# Changing a minibinder against 3-oxoacyl-[acyl-carrier-protein] reductase

This site on 3-oxoacyl-[acyl-carrier-protein] reductase, from a Deltaproteobacteria bacterium, posed a mixed chemical problem: a strand edge needing backbone hydrogen bonds lay between greasy helix surfaces, with charged groups around the rim. The starting 65-residue minibinder paired a strand with that edge and laid a helix alongside. All structures and outcomes were computed, and none was measured.

Target: MIARSKDGEIKKMSLANWQAVIDVNLTGSFLCGREFFVKLLEQKKPGVCINISSLSRSGNMGQSNYTATKAGVAEMTVTWAKEMARHGIRVAAIAPGYINTEMTSAIREDVKQKIIDQIPLKRMGEPNEISHSVFYILENDYFTGRVIECDGGFRI

Starting binder: MSKSSKAVQQINVLPDGARRKLFVNGVEIDIDSEEDLSLSELKSVIVRQLKKIFREEAKAAEAAQ

Each round changed the template, the best design up to that point. Residues belong to the binder unless marked as the target's.

## Round 1: V45H and V47R

In the helix, V45 had no lasting target contact, while V47 rested against target N128. Predicted binding improved, and both changes entered the template. H45 stayed free, R47 lay against target F135, and K43 gained a salt bridge to target E139. Arginine's reach may suit that aromatic ring, though neither change was tested alone.

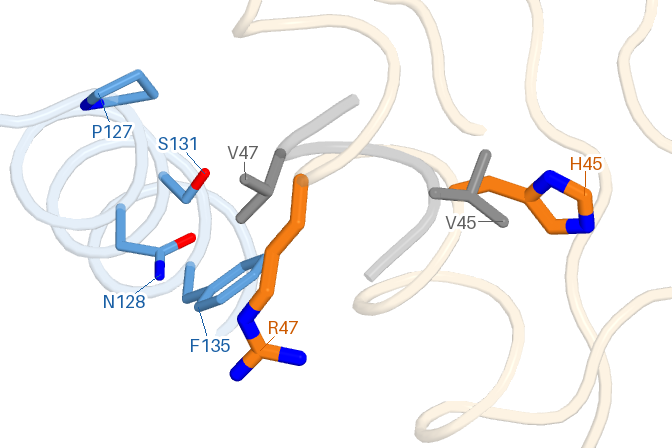
V47R and V45H with target P127, N128, S131 and F135; old side chains are gray, new ones orange and target residues blue. The close-ups each come from a single predicted structure, whose polar contacts are dashed; the text goes by what most predictions agree on, which may be fewer bonds.

## Round 2: D16E and F23E

D16, on the pairing strand, grazed target K45; F23, on the second strand, had no persistent partner. The modelled interface deteriorated. The glutamates formed salt bridges to target K45 and K39 respectively, but the binder shifted and I11 lost target V134. Losing the ring at 23 may have unsettled the binder's own fold.

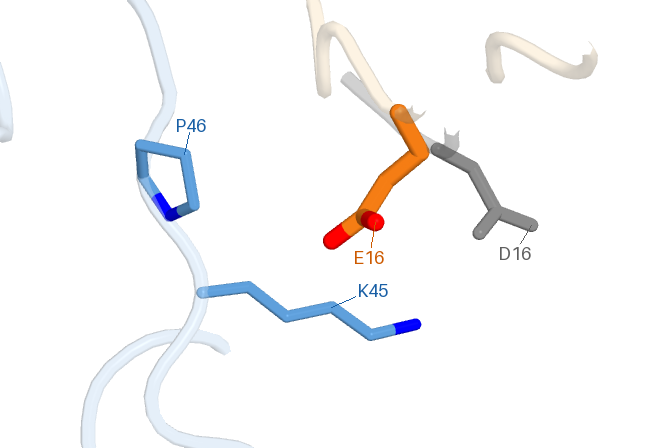
D16E with target K45 and P46.

## Round 3: N25R and F54Y

Loop residue N25 brushed target C32, and helix residue F54 only skimmed target Y66. The pair was predicted to be severely damaging. No reliable binding arrangement emerged, leaving no contacts from which to assign blame.

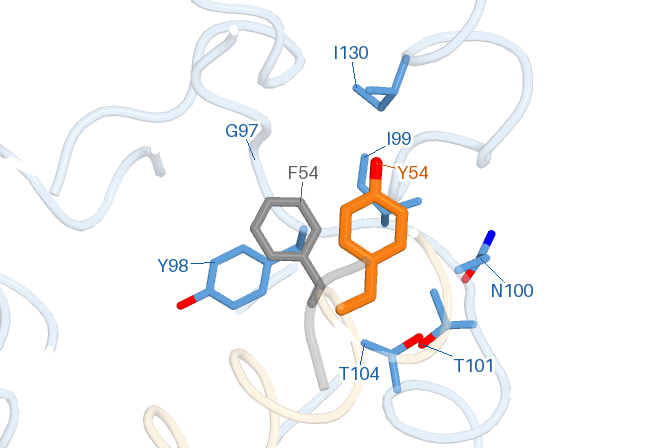
F54Y laid onto the earlier design's pose, with target Y98, I99, T101 and I130.

## Round 4: A7D and D16E

A7, in the opening loop, lacked a steady partner, and D16 lay at the fringe of target K45. The variant was inferior by the score. Neither new carboxylate held a target contact, and E57 lost its hydrogen bond to target S56, a possible cost with little to offset it.

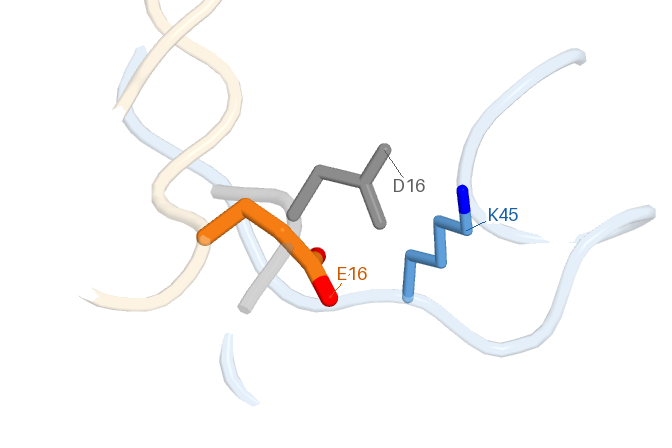
D16E with target K45.

## Round 5: A7D and L14V

The unengaged A7 was changed along with strand residue L14, which touched target F36 and L40. Predicted binding was essentially unchanged, and the template stood. D7 again found no partner, while V14 kept only target L40, suggesting that a shorter side chain was acceptable there.

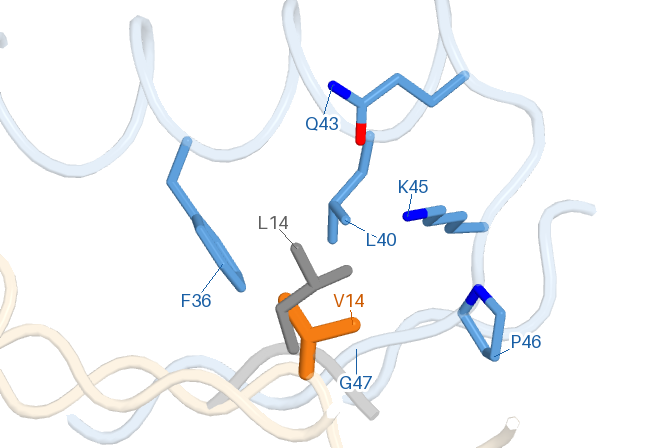
L14V with target F36, L40 and P46.

## Round 6: I46P and K59Q

In the helix, I46 sat against target V134 and F135, and K59 lightly touched target A3, R4 and S5. The changes were predicted to be tolerated, without gain. The binder moved, P46 merely grazed target P127 and S131, Q59 was free, and K43 lost its salt bridge. Since proline also tends to disrupt helices, the contacts did not explain this tolerance.

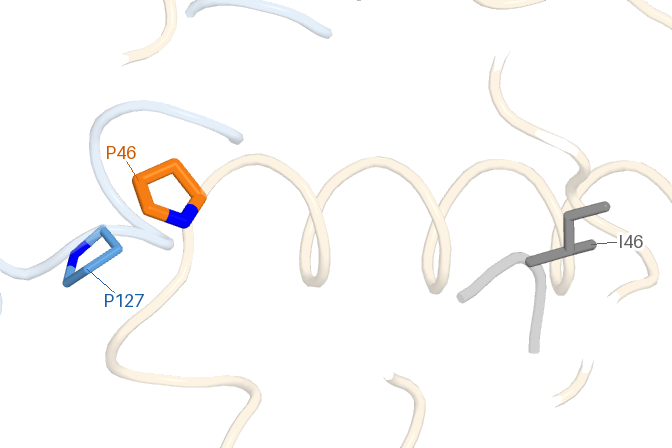
I46P with target P127, the old binder laid onto the new pose.

## Round 7: R47Y and F54V

R47 leaned on target F135, while F54 had only marginal contact with target Y66. Predicted binding was reduced. In a shifted pose, Y47 met target N128, V54 reached nothing consistently, and R55 lost target M103. Either leaving the target's aromatic ring or shrinking position 54 could have contributed.

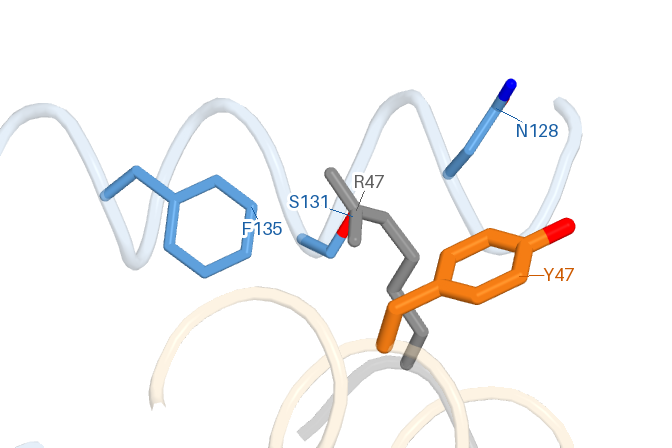
R47Y with target N128, S131 and F135.

## Round 8: L14V, G26D and R47S

L14 contacted target F36 and L40, loop residue G26 skirted target C32, and R47 covered target F135. The modelled interface deteriorated sharply, with no dependable placement of the binder. L14V had been tolerated earlier, so suspicion fell on replacing the flexible glycine or truncating the arginine.

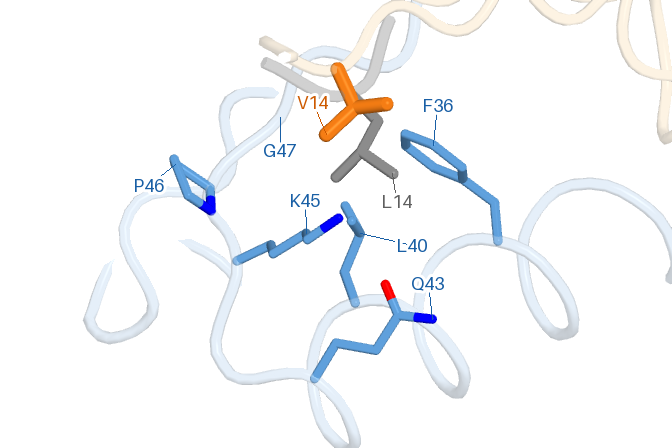
L14V with target F36, L40 and K45.

## Round 9: A7D, Q9M and I53F

A7 was unpartnered and helix residue I53 touched target I130. Strand residue Q9 hydrogen-bonded to target N25 and K70 and paired its backbone with target I52. This variant was superior by the score and became the template.

The pose shifted, and D7 now formed a salt bridge to target R4, lay against target Y66 and made a backbone hydrogen bond with target K70. M9 kept the strand pairing, and both M9 and F53 pressed against target I52, while F54 gained target P127 and I130. Better hydrophobic burial plausibly helped, and the aspartate, idle in earlier rounds, seemed to depend on its new setting.

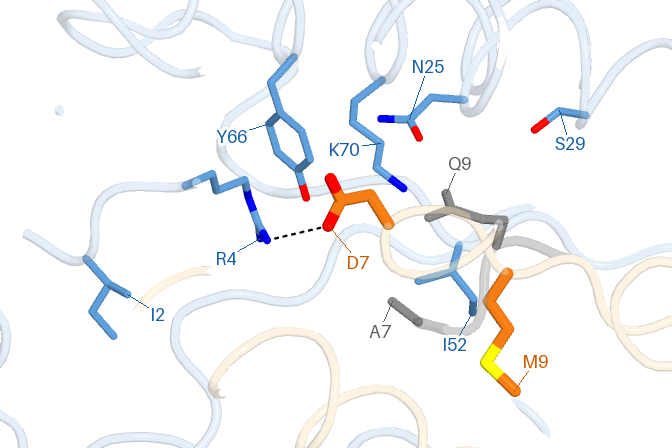
Q9M and A7D with target R4, N25, I52, Y66 and K70.

## Round 10: S5A and L50M

Loop residue S5 brushed target V24, and helix residue L50 nestled against target I130 and S131. Predicted binding stayed about level, so neither change was kept. A5 remained marginal, and M50 touched target P127 and I130, apparently an even exchange of hydrophobic side chains.

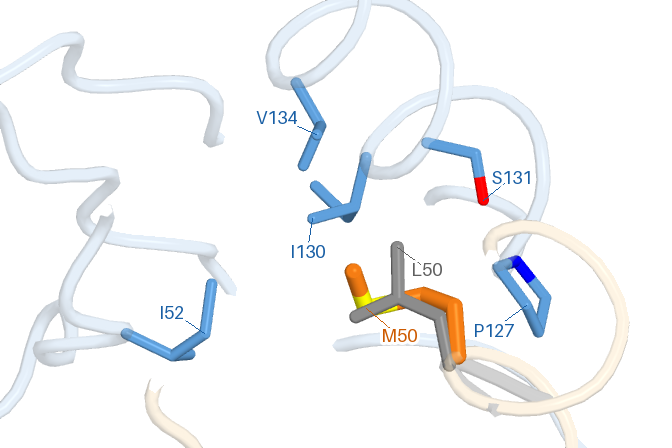
L50M with target P127, I130 and S131.

## Round 11: L14V

In the current template, L14 touched target L40 and K45. Shortening it was predicted to be advantageous, and valine was carried forward. V14 contacted target F36 and L40. Its branched shape favors strands and may have fitted this greasy patch better, although the lack of gain in round 5 suggested that context mattered.

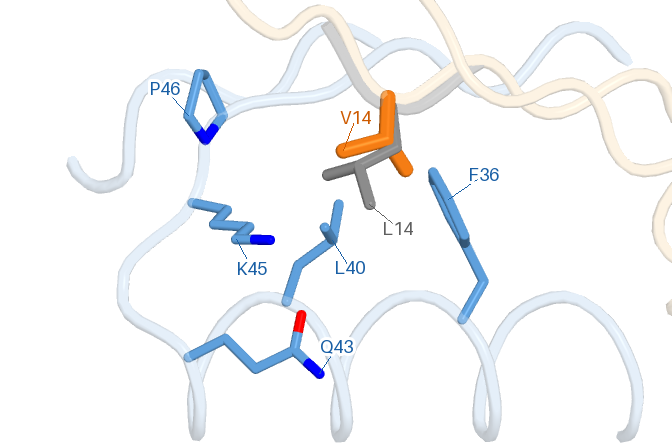
L14V with target F36, L40 and K45.

## Round 12: L42K and R55K

In the helix, L42 just reached target L138, while R55 lay against target E102 and formed a salt bridge with it. Predicted binding fell steeply. K42 had no stable contact, K55 touched target E102 without the bridge, and D7 lost target R4 and Y66. Lysine evidently did not reproduce arginine's pairing, though a charge at the formerly greasy position 42 may also have hurt.

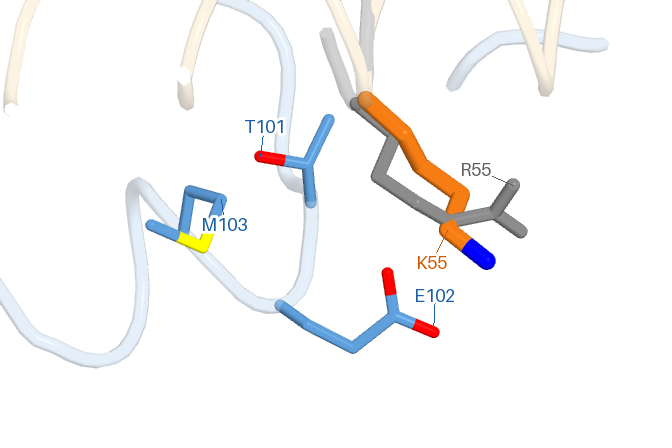
R55K with target T101, E102 and M103.

## Round 13: N12F and D16E

Strand residue N12 touched target F36 and C49, and D16 had no regular partner. The modelled interface improved, and both changes joined the template. F12 spread across target C32, G33, F36 and C49, partly taking over from Q10, while E16 formed a salt bridge to target K45. The ring's hydrophobic coverage seemed the likelier source, since D16E had appeared in two inferior variants, but it was not isolated.

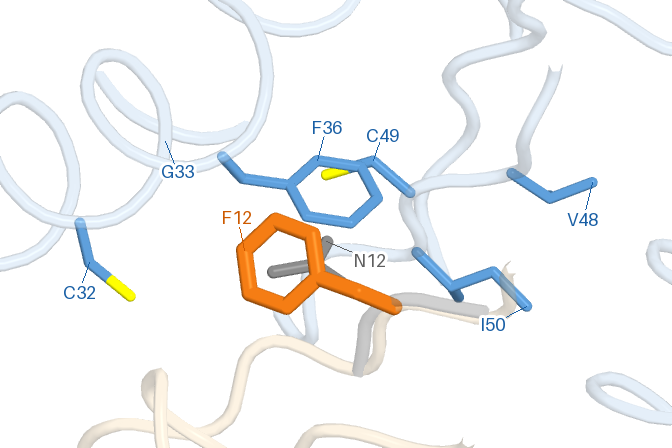
N12F with target C32, G33, F36 and C49.

## Round 14: V8A, F12N and F23E

Loop residue V8 touched target N25, F12 covered the patch around target F36, and F23 grazed the same target ring. The variant was far inferior by the score. A8 met target V24 and N25, N12 retained only target F36 and C49, and E23 skimmed target F36 and K39. E16 lost its salt bridge. Removing both aromatic rings was a plausible cause.

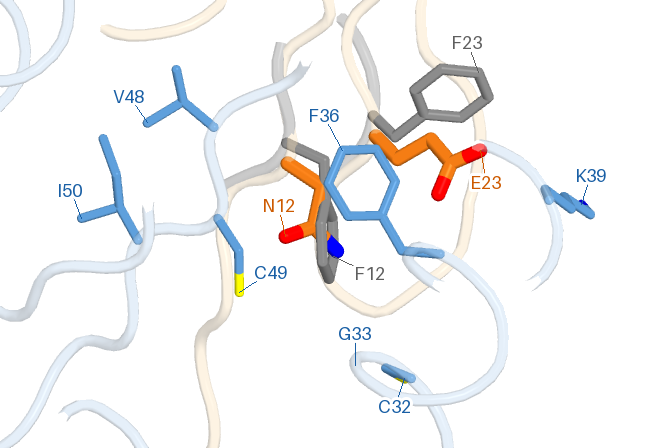
F12N and F23E with target C32, F36, K39 and C49.

## Round 15: F12N, S33G and E62L

F12 spanned target C32, G33, F36 and C49, loop residue S33 was unengaged, and helix residue E62 brushed target M103 and A106. Predicted binding hardly moved, and the template was retained. N12 covered less, though Q10 reclaimed target C32, G33 and C49. The binder's G33 stayed free, while L62 settled against target M103, A106 and I107, perhaps offsetting the lost ring.

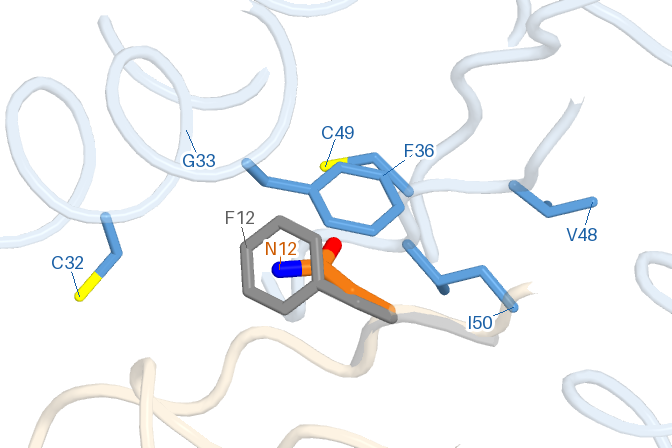
F12N with target C32, G33, F36 and C49.

## Round 16: F12N and E62L

The same F12, over the target F36 patch, and E62, beside target M103 and A106, were changed with S33 left intact. Predicted binding was reduced. N12 again covered less, and L62 touched target M103 and A106 but missed target I107. Only S33G separated this from round 15, so any benefit of that glycine was presumably indirect.

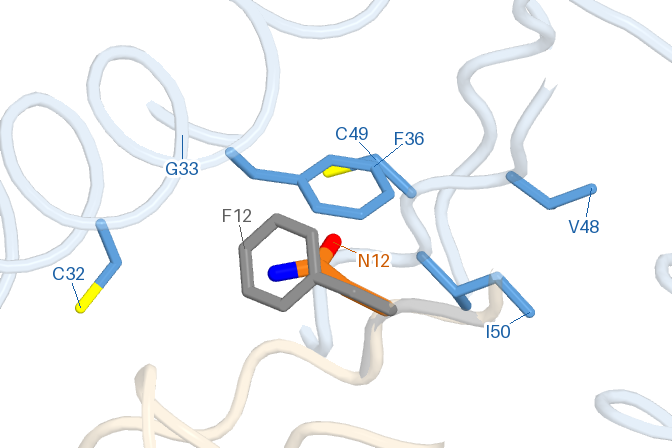
F12N with target C32, F36, V48 and C49.

## Round 17: F23E and E62L

F23 lightly touched target F36, and E62 bordered target M103 and A106. The combination was predicted to be strongly damaging. E23 only grazed target F36 and K39, and L62 rested on target M103. These small differences explained little, but every variant carrying F23E fared worse, consistent with a structural role for the phenylalanine.

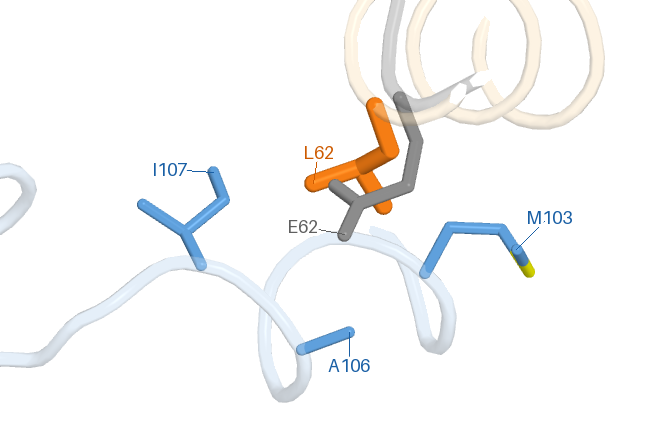
E62L with target M103, A106 and I107.

## The resulting design

The best design came from round 13 and carried A7D, Q9M, N12F, L14V, D16E, V45H, V47R and I53F. It was far superior to the start by the score, with a confidently predicted interface.

Final binder: MSKSSKDVMQIFVVPEGARRKLFVNGVEIDIDSEEDLSLSELKSHIRRQLKKFFREEAKAAEAAQ

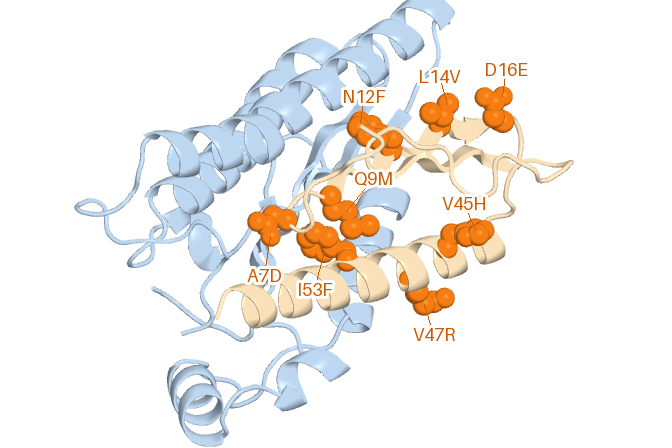
The whole final complex, with the target pale blue, the binder pale orange and side chains that differ from the start as orange spheres.

## What this target wants

The predictions favored a strand pairing through binder positions 9, 11 and 13 with target I52, I50 and V48, surrounded by hydrophobic side chains: M9 and F53 against target I52, an aromatic ring at 12 over target C32 and F36, and a compact valine at 14 beside target L40. Along the helix, the best model placed leucine at 50, where methionine was also tolerated, and phenylalanine at 54 against target I130, with R47 over target F135.

At the rim, the favored design paired D7 with target R4, E16 with target K45 and K43 with target E139, although a new salt bridge did not guarantee a gain. The predictions argued against an acid at 23 and suggested caution in replacing N25, G26, L42, R47, F54 or R55. Those warnings all came from combined changes; only L14V was favored as a change made alone.